# Reading a nanobody interface with a minor tail protein

A histidine projects from a helix of the target, a minor tail protein, next to a surface of alanines and isoleucines. This helix and the neighboring strands and loop form the site for a 119-residue nanobody.

Target sequence: MGATSAHQIAICNAIAAAGNTIKPCSGDPGTGTNAANVIASTPASFNTTWPTATDGSGGDAGYAVSQGSAGTLQIPASAVVSHYAIFNGSTYLRGHALDTPITVGGSPVNIDITPKTRYKGGQ

Starting binder: QWQLVESGGGLVQAGGSLRLSCTASGFTFVLYLLGWYRQTAGNEREWVAFIAASGWTTYADSVKGRFTISRDNAKNTVYLQMNSLKPEDTAVYYCAAFGLRDYEWTFYWGQGTPVTVSS

Computed backbone of the complex, before any changes:
Amino acid sequence: MGATSAHQIAICNAIAAAGNTIKPCSGDPGTGTNAANVIASTPASFNTTWPTATDGSGGDAGYAVSQGSAGTLQIPASAVVSHYAIFNGSTYLRGHALDTPITVGGSPVNIDITPKTRYKGGQ
Amino acid sequence: QWQLVESGGGLVQAGGSLRLSCTASGFTFVLYLLGWYRQTAGNEREWVAFIAASGWTTYADSVKGRFTISRDNAKNTVYLQMNSLKPEDTAVYYCAAFGLRDYEWTFYWGQGTPVTVSS
């Protein structure tokens, strides 16, 4: 359990509540005003639902975590999906690496992305 | 250079109300999580409330139902309406802005506005 679990949970909920639109990326979408590396998928994005954050476990031990609902995106052939970007409408907020990048072969495929928001205080 | 400036603190009787304001300058107000913290002498700062860029709000249990956070993006201002005040609400109240900058979550603080609730 983190040092201020209630505070970390409040922050995590607030971070998640800033936006829920998810787009796939072929690399780090970066820290600029616009997301880099956004893949043209079908549909172009999905909206996740962020549940109330709880204390994380395993690899998320010490964090507050909100695991968003999964969404499906069709990725073009020969793309690599390594990240996703989180938006509020059209406004880019932040990126997140996938646990394991996905390499698409010679035909388009549907992938599911289960986005995560987490926060750990003190840093 | 950006700033957060609080106002609206003062002395009030128990059961009374105050409205705190915090005006931000020098940053893109709509992208930041905004909030209020408070601190009593000899203690760590205590989180009070957050309002997300989307307008979503959350409160510490000790103030839920009595305090309301709001924001006016046109005025770059966040408010804390404090009702049914108790002596234990006595503290210096700090405005905070919180956001992601260069892959780091960063807090920015105002100077504080003192609130005294007398019995």
């Amino acid at each position: 359990m983190g040092a201020t679990s209630a505070h970390q949970i409040a922050i995590c909920n607030a971070i998640a509540a800033a936006g829920n639109t998810i787009k796939p990326c072929s690399g780090d979408p970066g820290t600029g005003t616009n997301a880099a590396n956004v893949i043209a998928s079908t549909p172009a994005s999905f909206n996740t639902t962020w549940p109330t954050a709880t204390d994380g476990s395993g690899g998320d031990a010490g964090y507050a975590v909100s695991q968003g609902s999964a969404g499906t995106l069709q990725i073009p052939a020969s793309a690599v999906v390594s990240h996703y970007a989180i938006f509020n409408g059209s406004t880019y907020l932040r990126g997140h690496a996938l646990d394991t990048p996905i390499t698409v072969g010679g035909s388009p495929v549907n992938i599911d992305i289960t986005p995560k928001t987490r926060y750990k205080g003190g840093q | 250079q950006w700033q957060l400036v609080e106002s609206g603190g003062g002395l009030v009787q128990a059961g009374g109300s105050l409205r705190l304001s915090c005006t931000a300058s020098g940053f893109t107000f709509v992208l930041y999580l905004l909030g209020w913290y408070r601190q009593t002498a000899g203690n760590e700062r205590e989180w009070v409330a957050f309002i997300a860029a989307s307008g979503w709000t959350t409160y510490a249990d000790s103030v839920k139902g009595r305090f309301t956070i709001s924001r006016d993006n046109a005025k770059n201002t966040v408010y804390l309406q404090m009702n049914s005040l108790k002596p234990e609400d006595t503290a210096v109240y700090y405005c905070a802005a919180f956001g992601l900058r260069d892959y780091e979550w960063t807090f920015y603080w105002g100077q504080g506005t003192p609130v005294t609730v007398s019995s």

All structures and outcomes here are computed predictions, plausible but untested by experiment. Numbering runs sequentially along each chain and follows no antibody scheme.

At the start, binder Tyr37 and Trp47 meet that histidine, target His7. CDR2 lies along the helix, while CDR3 reaches from target Ile11 and Ile15 to the strands and loop. Each round modifies the running best, initially this design, and its substitutions are kept only if the variant does better.

## Round 1: F98Y

Owing to F98Y, the modelled complex weakens greatly. Binder Phe98 rests against target Ile11, Ile15 and Tyr119, whereas the variant cannot be placed reliably. The added hydroxyl probably fits poorly in this greasy patch.

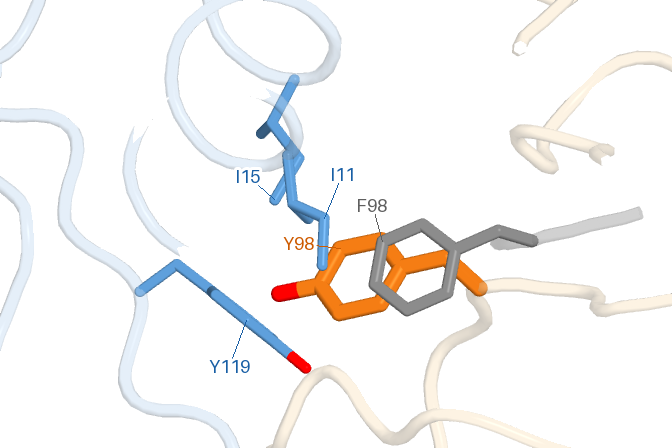
F98Y beside target Ile11, Ile15 and Tyr119, with the old side chain gray, the new one orange and target residues blue. These views use one predicted model apiece and draw its polar contacts as dashes; only those that persist from model to model count as bonds in the text.

## Round 2: S54R

S54R in the binder is expected to lower affinity. Binder Ser54 hydrogen-bonds to the backbone of target Ala17 and touches Ala18. With arginine, no dependable pose emerges, perhaps because so long a side chain cannot make that close bond.

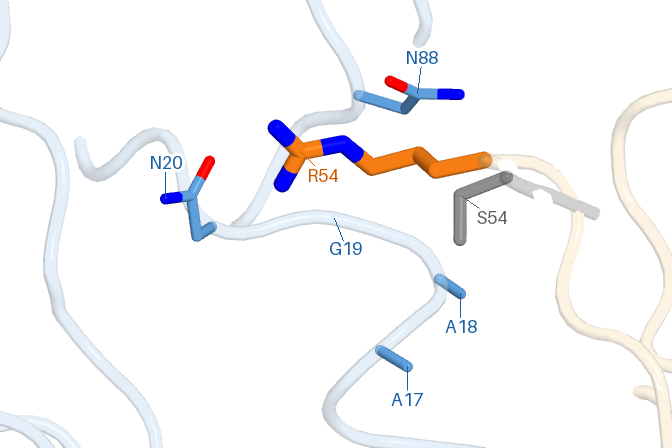
S54R near target Ala17, Ala18 and Asn88.

## Round 3: A52M and F107V

Binding-wise, the A52M/F107V variant is predicted to be severely impaired. Binder Ala52 contacts target Ala17, and binder Phe107 covers target Ile11. The variant's placement is uncertain: methionine may crowd the helix, valine may fall short of it, or both.

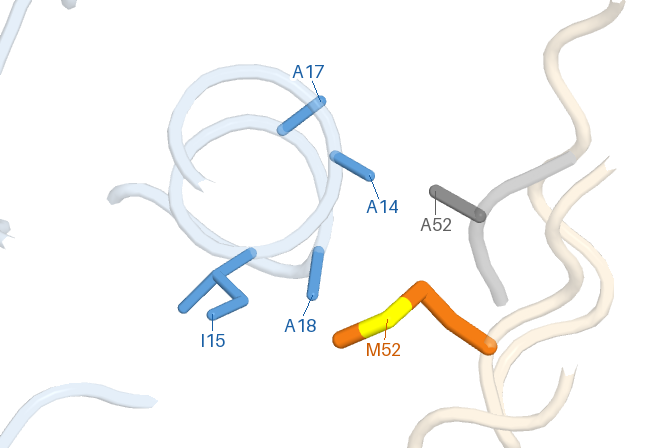
A52M beside target Ala14, Ile15, Ala17 and Ala18.

## Round 4: A52Y, D102T and W105F

With A52Y, D102T and W105F, this binder is predicted to grip the target better. The pose shifts. Binder residue 52 leaves target Ala17 to touch Asn13 and hydrogen-bond to the Ala10 backbone. Unlike the unengaged aspartate, binder Thr102 meets target Thr31 and Arg94 and bonds backbone to backbone with Leu93. Binder Phe105 keeps target Ile15 but gives up Arg94 and Tyr119, and binder Ser54 loses its contacts.

The new hydrogen bonds may outweigh these losses, though no single substitution can take the credit. All three enter the running best.

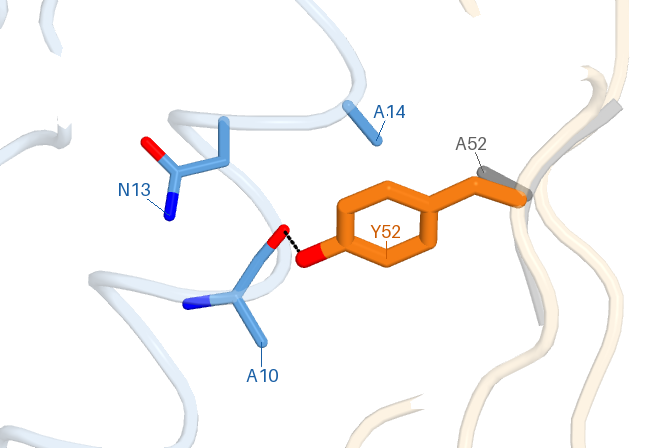
A52Y near target Ala10, Asn13 and Ala14, with the old binder laid onto the new pose.

## Round 5: Y52A

Taken on its own, Y52A appears to disfavor binding strongly in the model. Alanine loses the tyrosine's hold on target Ala10 and Asn13, and binder Leu33, Trp47 and Leu100 each lose some helix contact. New bonds from binder Arg101 to the target loop apparently cannot compensate.

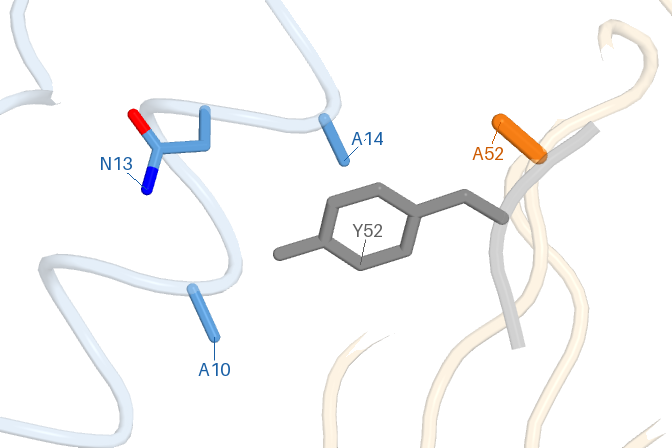
Y52A beside target Ala10, Asn13 and Ala14.

## Round 6: R101L and F105E

The substitution set R101L/F105E is predicted to underperform the running best by far. Binder Arg101 bonds to the backbone of target Tyr92 and lies against Leu93, while binder Phe105 covers target Ile15. The variant has no trustworthy pose. Losing arginine's hydrogen-bond donors and putting a charge beside isoleucine are both plausible costs.

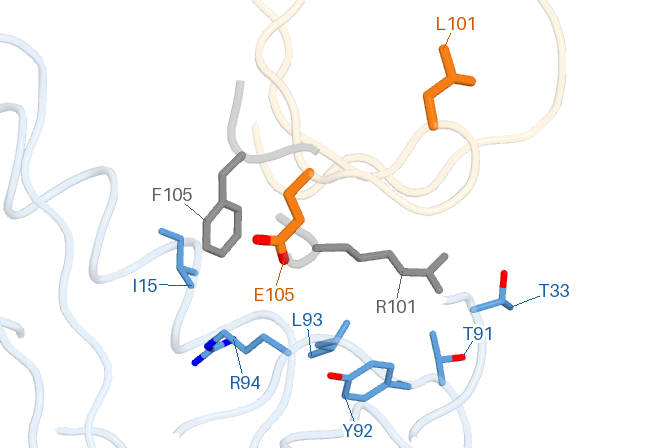
R101L and F105E laid onto the earlier pose, near target Ile15, Tyr92, Leu93 and Arg94.

## Round 7: Y32K, Y52G and F98L

Owing to Y32K, Y52G and F98L, the computed complex weakens sharply, and its geometry is unresolved. Binder Tyr32 has no steady contact to lose, but Tyr52 and Phe98 both engage the target helix. Removing their rings may be the cause, although the three effects cannot be separated.

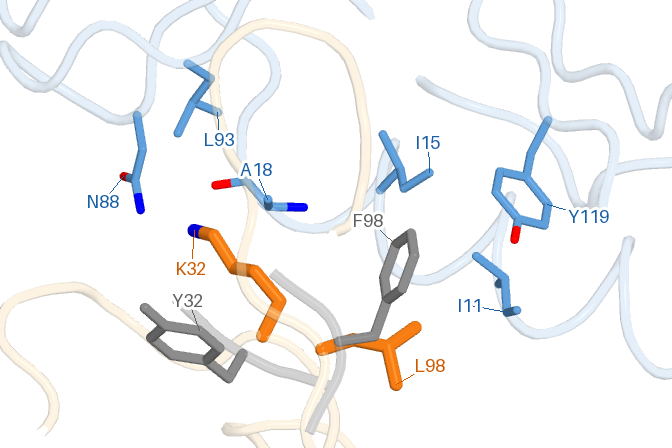
F98L and Y32K laid onto the earlier pose, near target Ile11, Ile15, Ala18 and Tyr119.

## Round 8: F50L and F98Y

F50L and F98Y in the binder are expected to lower affinity greatly. Binder Phe50 spans target His7, Ala10 and Ile11, which leucine may cover less well. No reliable pose results, but F98Y is damaging alone in round 1, so leucine's share is unknown.

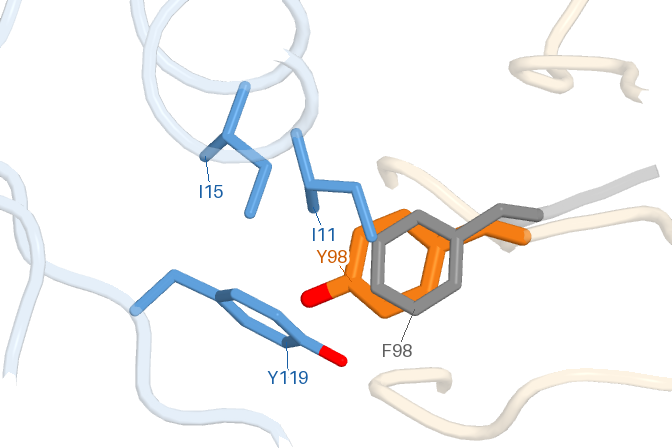
F98Y among target Ile11, Ile15 and Tyr119.

## Round 9: R101T

In predicted binding, the R101T variant is badly impaired, and the model cannot settle on a placement. Threonine is probably too short to replace arginine against target Leu93 and the Tyr92 backbone.

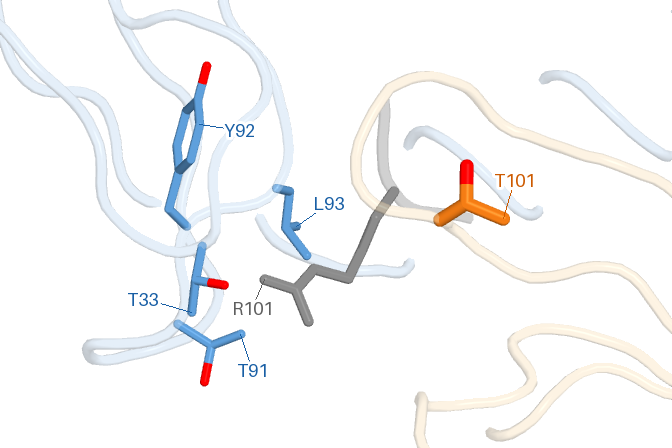
R101T laid onto the earlier pose, near target Thr33, Thr91, Tyr92 and Leu93.

## Round 10: V30I

With V30I, this binder is expected to hold the target better. Binder Val30 has no steady contact, whereas the longer isoleucine grazes target Ala18 and Asn88. Binder Arg101 also gains a bond to the backbone of target Gly32. Either gain may contribute, and Ile30 joins the running best.

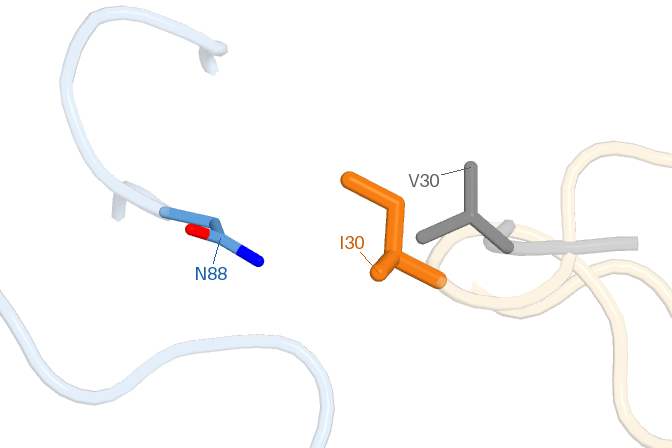
V30I beside target Asn88.

## Round 11: I30V, L33Q and F105W

Taken together, I30V, L33Q and F105W appear to disfavor predicted binding heavily, leaving no credible pose. The set undoes the previous gain, puts a polar amide where binder Leu33 meets target Ile11 and Ala14, and enlarges the ring beside target Ile15. Any of these may contribute.

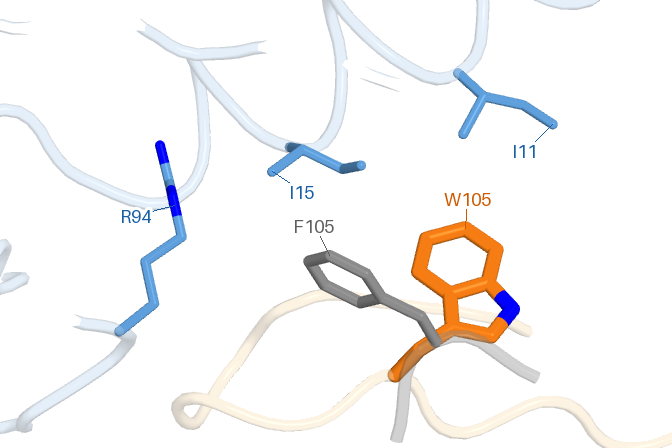
F105W laid onto the earlier pose, near target Ile11, Ile15 and Arg94.

## Round 12: T102D

Against the running best, T102D is predicted to fall far short. Aspartate loses threonine's contact with target Arg94 and the backbone pairing with Leu93. As the pose shifts, binder Tyr32 replaces Leu100 on target Ala14, Ile15 and Ala18. Threonine favors extended backbones, which may help align CDR3 with the target strand.

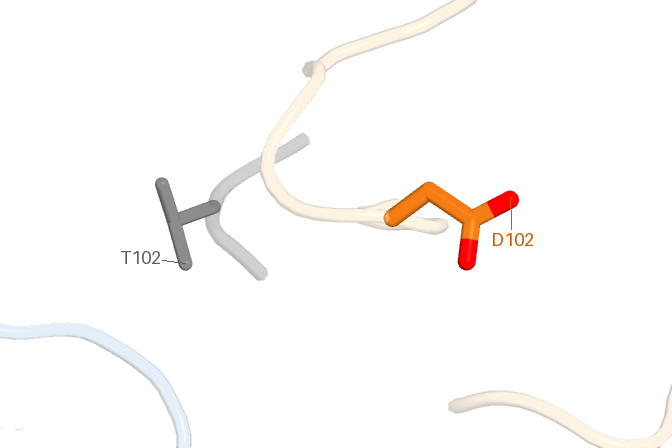
T102D with the old binder laid onto the new pose and no target residue close enough to draw.

## Round 13: Y52A and G99V

Owing to Y52A and G99V, the modelled complex strengthens greatly. In a shifted pose, binder Ala52 gives up the bond to target Ala10 and only brushes Ala14, Ala17 and Ala18. Binder Phe50 gains target Ala14, and binder Trp56 gains target Asn13 and Ala14.

Binder residue 99 has no steady contact before or after, so contacts do not explain its role; valine may stiffen CDR3. Y52A alone fares badly in round 5, so its effect seems to depend on context, which now includes binder Val99 and Ile30. Both substitutions are carried forward.

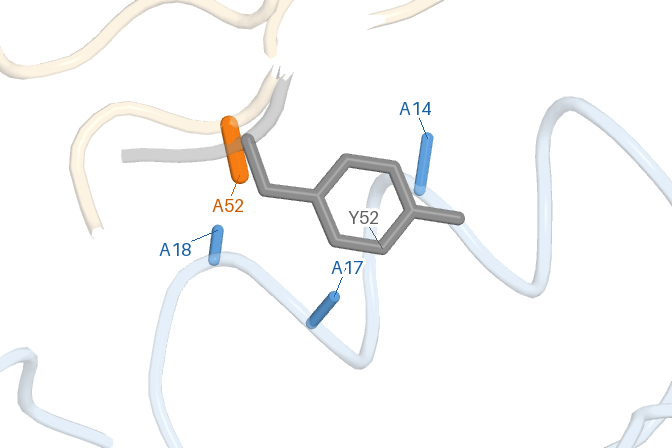
Y52A near target Ala14, Ala17 and Ala18, with the old binder laid onto the new pose.

## Round 14: F50D, Y103K and F107I

F50D, Y103K and F107I are expected to lower affinity steeply. Binder Phe50 covers target Ala10, Ile11 and Ala14, binder Tyr103 bonds to target Asp28 and touches Thr31, and binder Phe107 skims target Ile11. Without these rings, no convincing pose forms. A charge against the nonpolar helix is one likely cost.

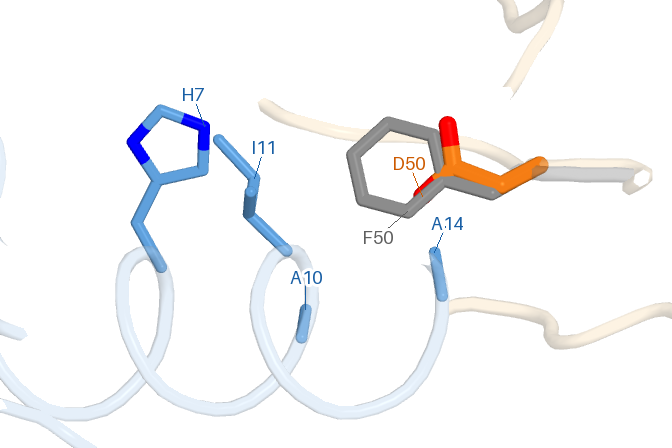
F50D laid onto the earlier pose, near target His7, Ala10, Ile11 and Ala14.

## Round 15: W56V, R101D and T102E

Binding-wise, the W56V/R101D/T102E variant is predicted to be impaired. The pose shifts, binder Val56 loses the helix, and binder Asp101 loses arginine's bonds to the backbones of target Gly32, Tyr92 and Leu93. Binder Glu102 bonds to target Thr31 in place of threonine's partners Gly30, Tyr92 and Gly95. Overall, this seems a poor exchange.

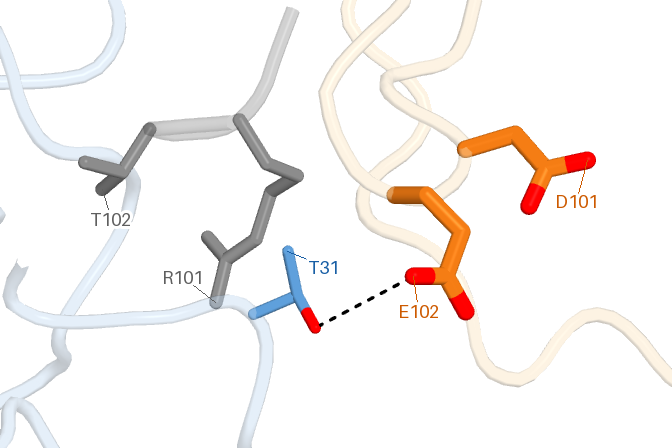
T102E and R101D near target Thr31, with the old binder laid onto the new pose.

## Round 16: S54Y

With S54Y, this binder is predicted to grip the target far worse. Tyrosine leans on target Ala17 and Ala18, and the hydrogen bond moves from the Ala17 backbone to that of Ala18. The pose shifts, however: binder Phe50 and Phe98 lose target Ala14, and binder Leu100 loses target Ile15. Bulk at the edge may disturb the central packing.

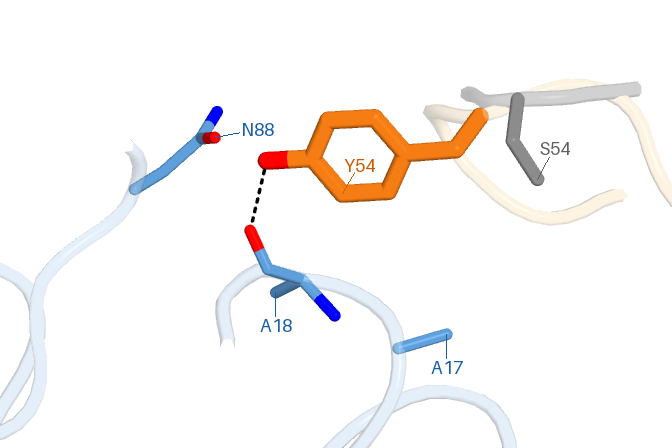
S54Y near target Ala17, Ala18 and Asn88, with the old binder laid onto the new pose.

## What the target wants

The overall best comes from round 13. It differs from the start by V30I, G99V, D102T and W105F, is predicted to bind far better, and has a confidently modelled interface.

Final binder: QWQLVESGGGLVQAGGSLRLSCTASGFTFILYLLGWYRQTAGNEREWVAFIAASGWTTYADSVKGRFTISRDNAKNTVYLQMNSLKPEDTAVYYCAAFVLRTYEFTFYWGQGTPVTVSS

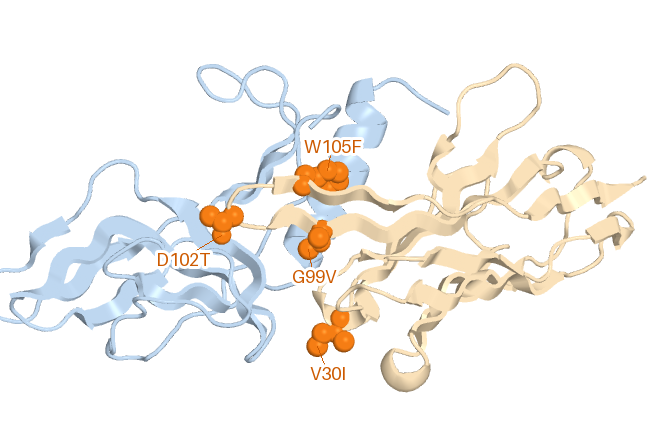
The final complex, with the target pale blue, the binder pale orange and side chains that differ from the start as orange spheres.

The predictions favor a largely aromatic cover for the target helix. Binder Tyr37 and Trp47 meet target His7, while binder Leu33, Phe50, Trp56, Phe98, Leu100 and Phe105 cover its alanines and isoleucines. At the helix's end, they favor a small hydrogen-bonding residue, binder Ser54, with binder Ile30 preferred over valine at the rim.

Along the target's strands and loop, they favor hydrogen bonds: a long Arg101 and a compact Thr102 in the binder engage the target backbone, and binder Tyr103 reaches target Asp28. Binder position 52 depends on context, with tyrosine preferred over alanine alongside Gly99, and alanine doing well alongside Val99.

In the binder, the predictions argue against tyrosine at 98, bulk at 54, a shortened side chain at 101 and aspartate at 102. More tentatively, since the evidence comes from combined substitutions, they also disfavor charged or polar replacements for the residues covering the helix.